# Shaping a minibinder for a bacterial CRM domain

Look first at a lone isoleucine, a greasy side chain in a site dominated by lysines and arginines. It belongs to our target, a bacterial CRM domain-containing protein.

Here is the target: MTSSNADKKHLRRLGHNLKPVVTVAGNGLTENVTNEIERALTDHELIKIKLVAEDRDAKKALTNTICTGHNATLVQSIGHMLLIYRKAKTPDPRLSNLLR

And here is our 94-residue starting binder: SGNSFRRIARRALRALARYAPLNREAERRFNILMRRLRRRLRREGREELTDEELQEIADLMIDIMPDEVMEEILEEIFGEDGEDDEEFDESLFE

In silico complex, binder last:
């Protein structure tokens, strides 16, 4: 959970070189995509998602659905890249992008 | 479109003027990056920045701009909403 601008600054710096773990394309949030996002948040806490949407309203809707649906904080939305965060209760130091 | 060099550069200049006035080092670093990107776009015949190039600009903003207003700055520069001013002097980054 991120609650301040300083926390988001740290997350943005960590997200700098992350590659997208999932691409959300025109078919939207399929079951496979949703499961992969959930797994990635659980494992890595901070992840980058590539969004390919038809227009900016569709992009905004997908972003809101992802963040609300996965209880994730939107850290940054730059171009097609969405950087989101959800703190794990017991982060794995080998997998978490905050610890490794 | 939304990720053109002209649109992003104008918005970033506005943000620099508003949130980091008289910061000569920030201005210098920004101008260096934008001139490099403009030369690359011209060489490759492109008008739009790639996601990687947008991230380079964002990374610089994260490094040089005030933390307490960073969310506002990134939304101002990269946000989908807001008015697009078509006036822009491309010679600023020659």
């Amino acid at each position: 959970m991120t609650s301040s601008n300083a926390d988001k600054k740290h997350l943005r710096r960590l997200g700098h070189n992350l590659k997208p773990v999932v691409t959300v394309a025109g078919n939207g949030l399929t079951e496979n995509v949703t499961n992969e996002i959930e797994r990635a948040l659980t494992d890595h806490e901070l992840i980058k998602i590539k969004l390919v949407a038809e227009d900016r309203d569709a992009k905004k809707a997908l972003t809101n659905t992802i963040c609300t649906g996965h209880n994730a904080t939107l850290v940054q939305s730059i171009g097609h890249m969405l950087l989101i965060y959800r703190k794990a209760k017991t982060p794995d130091p080998r997998l978490s992008n905050l610890l490794r | 479109s939304g990720n053109s060099f002209r649109r992003i550069a104008r918005r970033a200049l506005r943000a620099l003027a508003r949130y980091a006035p008289l910061n000569r080092e920030a201005e210098r670093r920004f101008n260096i990056l934008m001139r490099r990107l403009r030369r690359r776009l011209r060489r490759e015949g492109r008008e739009e920045l790639t996601d990687e190039e947008l991230q380079e600009i964002a990374d610089l903003m994260i490094d040089i701009m005030p933390d307490e207003v960073m969310e506002e700055i990134l939304e101002e520069i990269f946000g989908e909403d807001g008015e697009d001013d078509e006036e822009f002097d491309e010679s600023l980054f020659e």

Every structure and binding outcome I describe is computed, and none is measured. Each mutant is made from the best design so far, the incumbent, and judged against it. Mutations are always in the binder.

## 1. Asp51Thr/Asp63Glu

We begin on helix 3. Asp51 hydrogen-bonds to target His80, backbone included, and rests against Met81, while Asp63 pairs with target Arg13. In this model, the mutations appear to leave the binder far worse at binding. No reliable pose emerges, so we cannot see which is responsible.

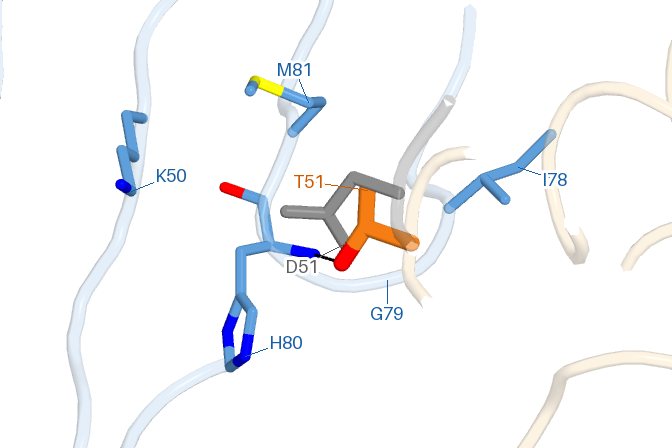
Asp51Thr near target His80 and Met81, with the old side chain gray, the new one orange and target residues blue. These views use one predicted model apiece and draw its polar contacts as dashes; the text counts only contacts that most of the models share.

## 2. Asp67Ser/Glu68Thr

In the following loop, Asp67 forms a salt bridge with target Lys9, and the Glu68 backbone hydrogen-bonds to target Asn5. I'd call this pair a heavy loser for predicted binding. It has no dependable pose, but shedding two negative charges beside a positive surface is a plausible cause.

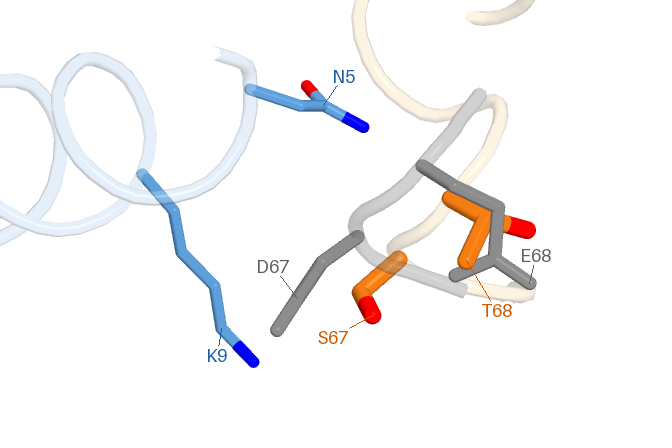
Asp67Ser/Glu68Thr beside target Asn5 and Lys9.

## 3. Asp67Glu/Glu71Gly

Now we change Asp67, the partner of target Lys9, and helix 4's Glu71, the partner of target Lys8. The predicted consequence: weakened binding. Glu67 keeps its salt bridge, whereas Gly71 only grazes target Arg12. I suspect the lost bridge, or glycine loosening the helix, although contacts also shift along helix 3.

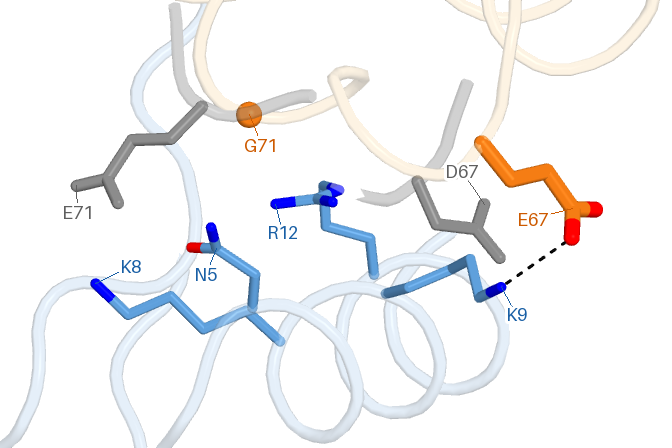
Asp67Glu/Glu71Gly with target Lys8, Lys9 and Arg12.

## 4. Asp59Tyr/Glu80Asp

Asp59, on helix 3, hydrogen-bonds to target His16. Loop residue Glu80 leans on target Arg56 and pairs with target Lys59. The model suggests that these mutations leave affinity about where it was, so the incumbent stays. Tyr59 lies against target Arg13 and His16, and Asp80 bridges to Arg56 instead. Losses elsewhere, including binder Asp81's bridge to target Lys60, may cancel any gain.

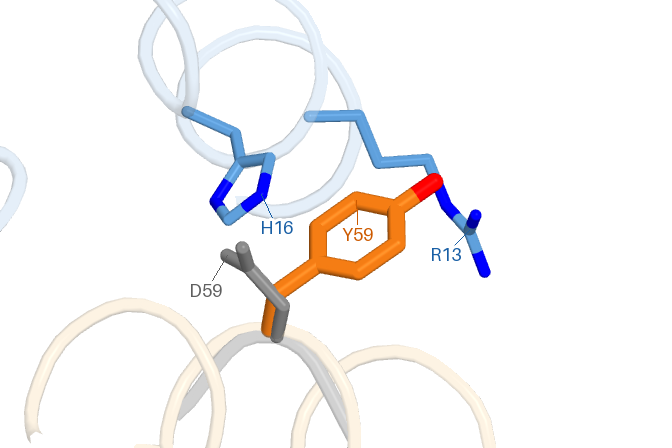
Asp59Tyr beside target Arg13 and His16.

## 5. Asp63Thr

What about changing only Asp63, with its salt bridge to target Arg13? In this mutant, the predicted bond with the target is about as strong as in the incumbent, which we keep. Thr63 makes no lasting contact, so the bridge seems dispensable. That casts suspicion on Asp51Thr in our first mutant.

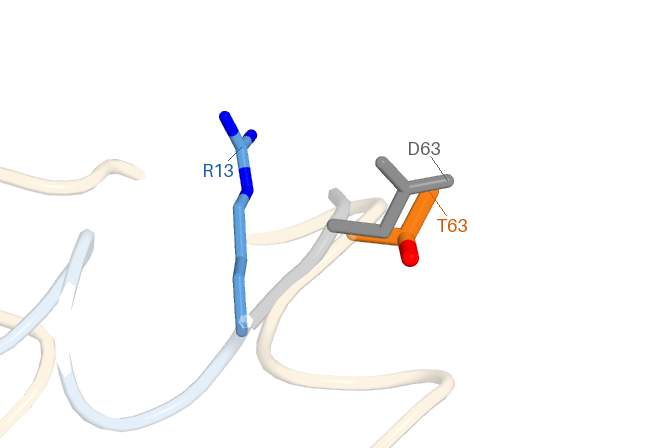
Asp63Thr near target Arg13.

## 6. Leu54Gln/Leu74Asp

Leu54, on helix 3, brushes target Ile78 and Gly79, and Leu74, on helix 4, rests on target Arg12. In this model, the pair appears to make a worse binder. Yet Gln54 contacts Ile78, and Asp74 gains a salt bridge to Arg12. Perhaps pulling these polar groups out of water costs more than their contacts repay.

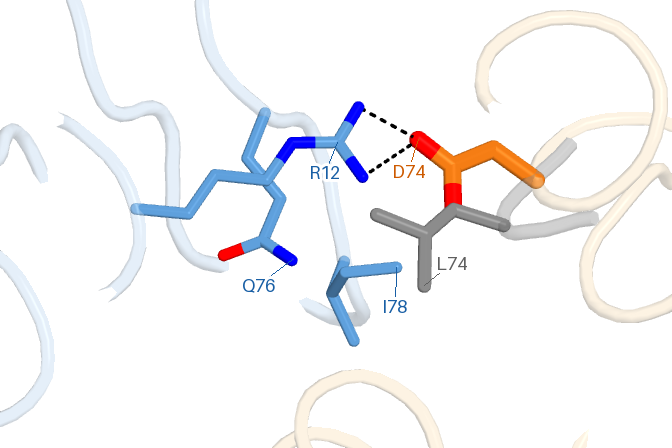
Leu74Asp with target Arg12, Gln76 and Ile78.

## 7. Asp59Met/Ile62Leu

Back on helix 3, Asp59 hydrogen-bonds to target His16, and Ile62 touches target Arg12. I'd call this pair a winner for predicted binding, and it becomes the incumbent. Met59 lies against His16, Leu62 reaches both Arg12 and Arg13, and binder Gln55 now hydrogen-bonds to His16. Nonpolar side chains may suit the histidine ring and the arginines' hydrocarbon stems, though this pair cannot divide the credit.

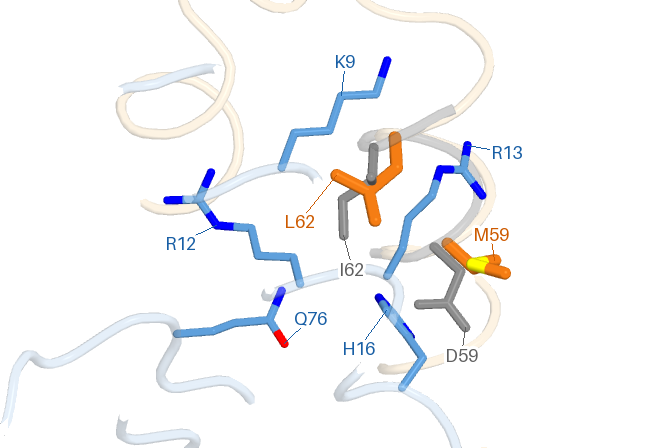
Asp59Met/Ile62Leu with target Arg12, Arg13 and His16.

## 8. Asp51Ala/Leu62Ser

Here we shrink Asp51, which holds target His80, and Leu62, which covers target Arg12 and Arg13. The computed consequence: greatly weakened binding. There is no trustworthy pose to inspect. Alanine's side chain cannot hydrogen-bond, and serine offers little packing surface, so either could be at fault.

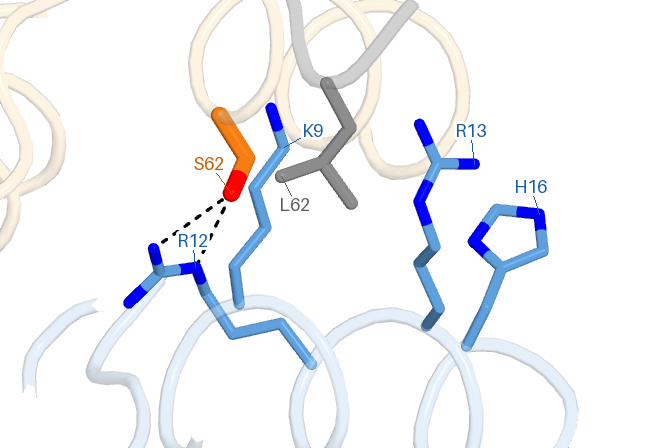
Leu62Ser near target Lys9, Arg12, Arg13 and His16.

## 9. Asn3Met

Asn3, in the binder's opening loop, just skims target Gly79. The model suggests that methionine leaves affinity higher than before, so we carry it forward. Met3 makes no persistent target contact here, which leaves the gain unexplained.

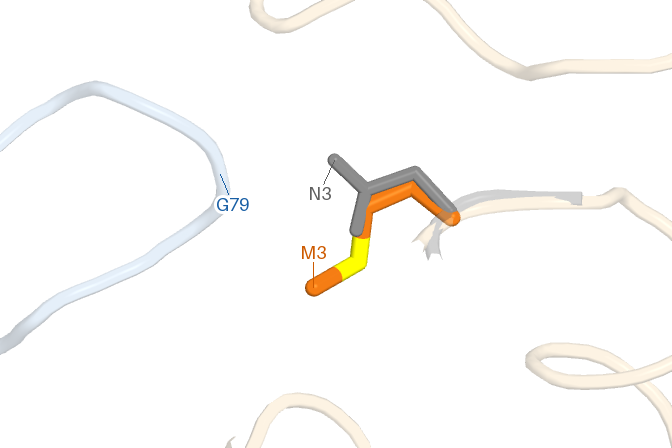
Asn3Met near target Gly79.

## 10. Leu62Phe/Met70Tyr

Leu62 sits on target Arg12 and Arg13, while helix 4's Met70 now only brushes target Asn5 and Arg12. In this mutant, the modelled bond with the target is far weaker than in the incumbent. Phe62 shifts to target Lys9 and Arg13, and Tyr70 meets Arg12 and hydrogen-bonds to target Gln76. Meanwhile, binder Glu68, Leu74 and Asp81 lose contacts, suggesting that the added bulk disturbs the fit.

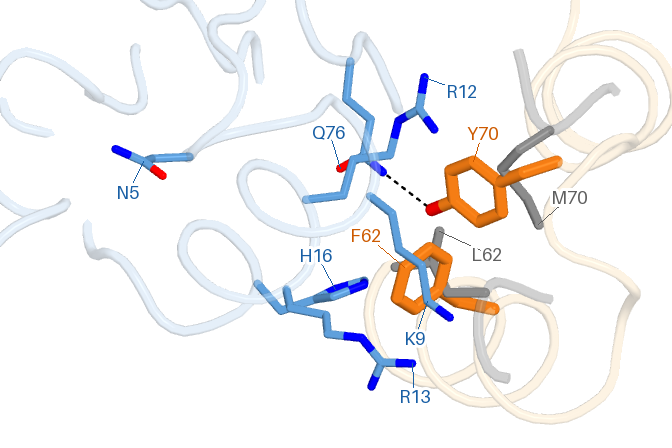
Leu62Phe/Met70Tyr with target Lys9, Arg12, Arg13 and Gln76.

## 11. Leu22Gly

Leu22 is a loop residue with no regular partner on the target. In this model, glycine appears to leave the binder worse at binding. Gly22 has no partner either, so contacts offer no explanation. A floppier loop is one possibility.

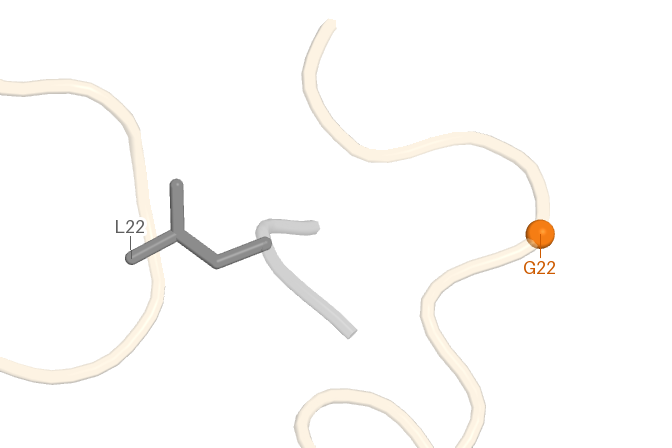
Leu22Gly, with the old binder laid onto the new pose and no target residue close enough to draw.

## 12. Asp51Phe/Leu62Trp

Aromatic rings now replace Asp51, at target His80 and Met81, and Leu62, at target Arg12 and Arg13. I'd call this a loser for predicted binding, by a wide margin. No convincing pose results, so lost hydrogen bonds and crowding remain guesses.

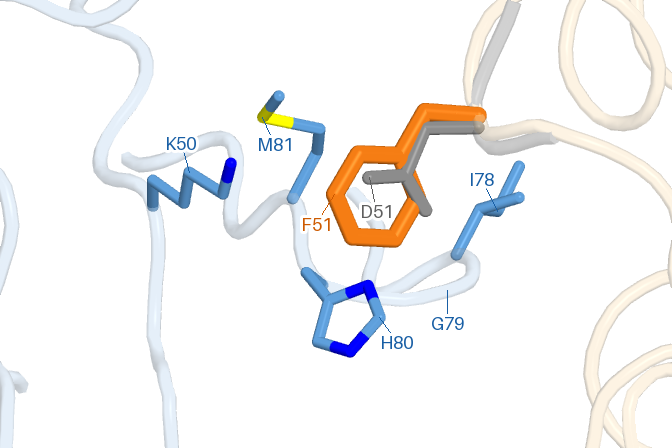
Asp51Phe, laid onto the earlier design's pose, near target His80 and Met81.

## 13. Met59Asp

Met59 rests against target His16, and we return it to aspartate. The expected consequence: sharply weakened binding. Asp59 regains its hydrogen bond to His16, while binder Gln55 leaves that histidine for target Gln76. This single mutation shows that methionine matters in the prediction, perhaps because it covers the ring while letting Gln55 supply the hydrogen bond.

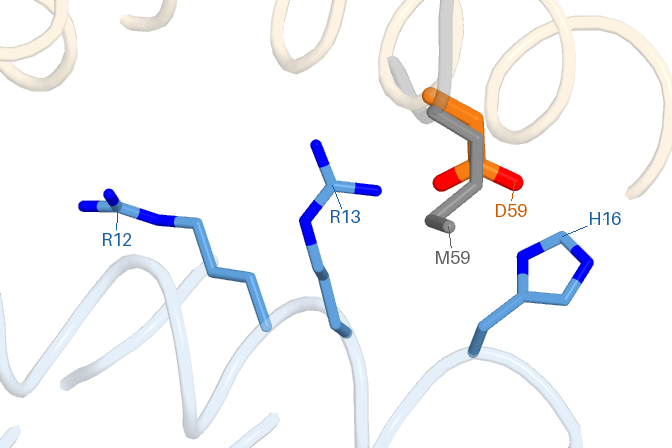
Met59Asp with target Arg12, Arg13 and His16.

## 14. Leu62Phe/Glu71Leu

Leu62 contacts target Arg12 and Arg13. Glu71 pairs with target Lys8 and makes a backbone hydrogen bond to target Asn5. The model suggests that replacing both leaves affinity far lower than before, with no settled pose. Each position has figured in an earlier loss, but neither has been changed alone.

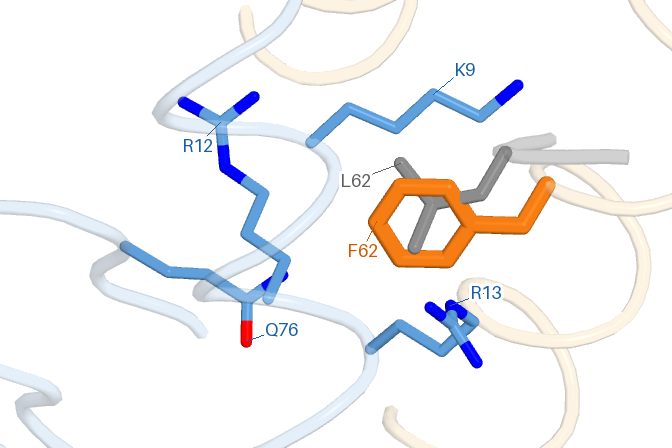
Leu62Phe near target Lys9, Arg12, Arg13 and Gln76.

## 15. Ala20Leu

Ala20 sits in a loop, without stable target contact. In this mutant, predicted binding is about as strong as in the incumbent, so alanine stays. Leu20 also finds no partner, and a hydrogen bond gained between binder Gln55 and target Gln76 brings no evident benefit.

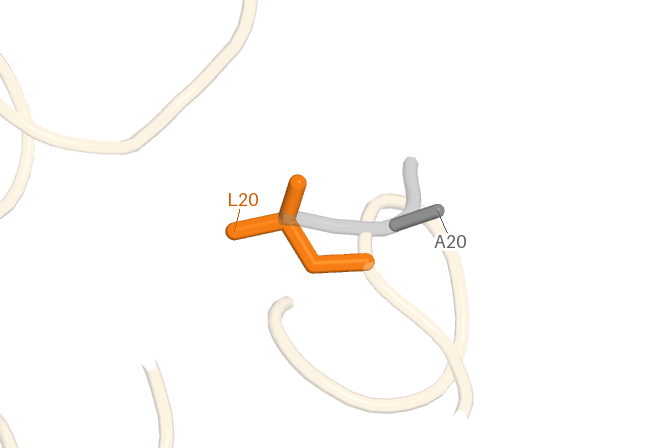
Ala20Leu, with no target residue near enough to show.

## 16. Glu68Asp/Phe78Gln

Glu68 reaches target Asn5 through its backbone, and helix 4's Phe78 presses against target Ile78. In this model, the mutations appear to make a much poorer binder. The pose is uncertain. I suspect the loss of hydrophobic cover for the isoleucine, although the shorter loop acid could contribute.

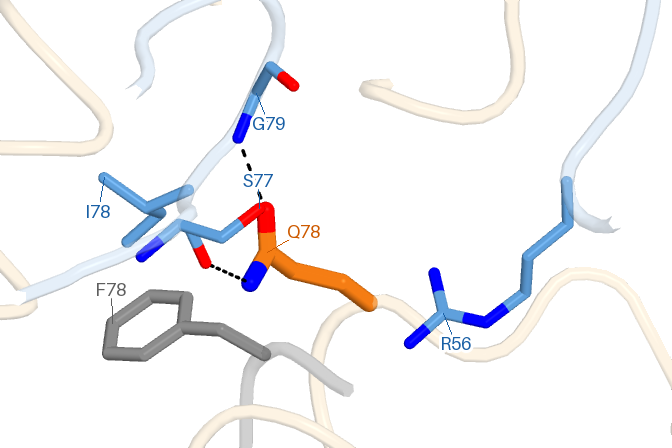
Phe78Gln near target Arg56, Ser77, Ile78 and Gly79.

## 17. Gly2Pro/Asn23Asp

Gly2 and Asn23 lie in loops, and neither consistently touches the target. I'd call this pair a winner for predicted binding, and we keep it. The replacements make no steady contact either, so contacts don't explain the gain. Proline might stiffen the chain, and aspartate might add long-range attraction to the positive site.

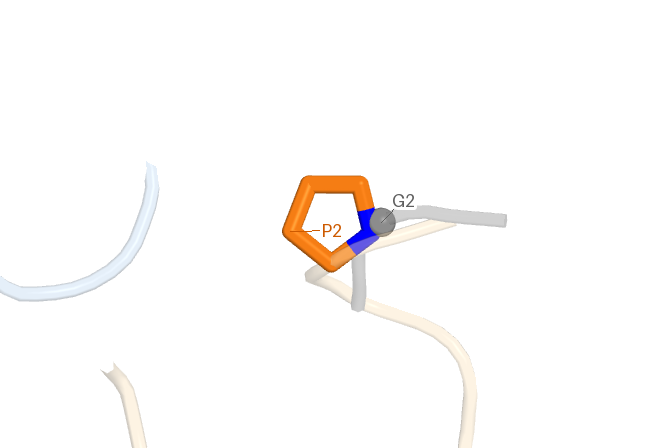
Gly2Pro, with no target residue within drawing range.

## What this target wants

Our best design carries Gly2Pro/Asn3Met/Asn23Asp/Asp59Met/Ile62Leu. It is predicted to bind far better than the start, with a confidently modelled interface.

Here is its sequence: SPMSFRRIARRALRALARYAPLDREAERRFNILMRRLRRRLRREGREELTDEELQEIAMLMLDIMPDEVMEEILEEIFGEDGEDDEEFDESLFE

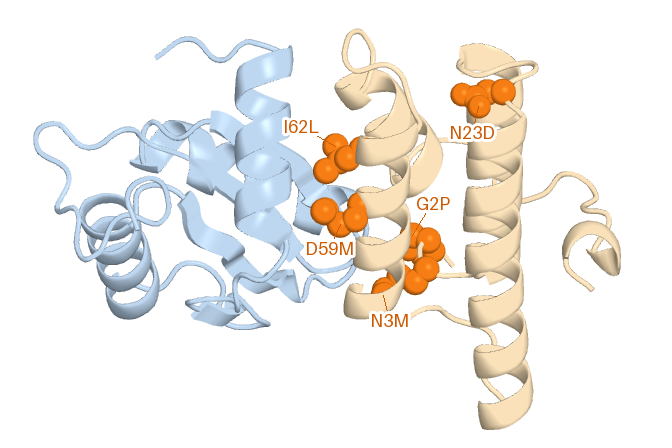
The whole final complex, with the target pale blue, the binder pale orange and the changed side chains as orange spheres.

So what should you take home? The predictions favor a nonpolar center on helices 3 and 4: Met59 on target His16, Leu62 on target Arg12 and Arg13, Leu74 on Arg12, and Leu54 and Phe78 on target Ile78.

Around it, they favor keeping polar partners. Binder Asp51 hydrogen-bonds to target His80, and binder Gln55 to target His16 and Gln76. The binder's Asp67, Glu71, Glu80 and Asp81 pair with target Lys9, Lys8, Lys59 and Lys60, respectively, although none of these acids is tested alone. The binder's loops count too: the predictions prefer leucine to glycine at 22, Pro2 and Asp23 together, and Met3, which touches target His80 in the final complex.

They argue most directly against aspartate at binder position 59. From paired mutations, they also caution against serine or aromatics at 62, polar replacements for the nonpolar center, and removing the acids at 51, 67 and 71. Even on this positive surface, the predictions give no reason to trade nonpolar packing for another salt bridge.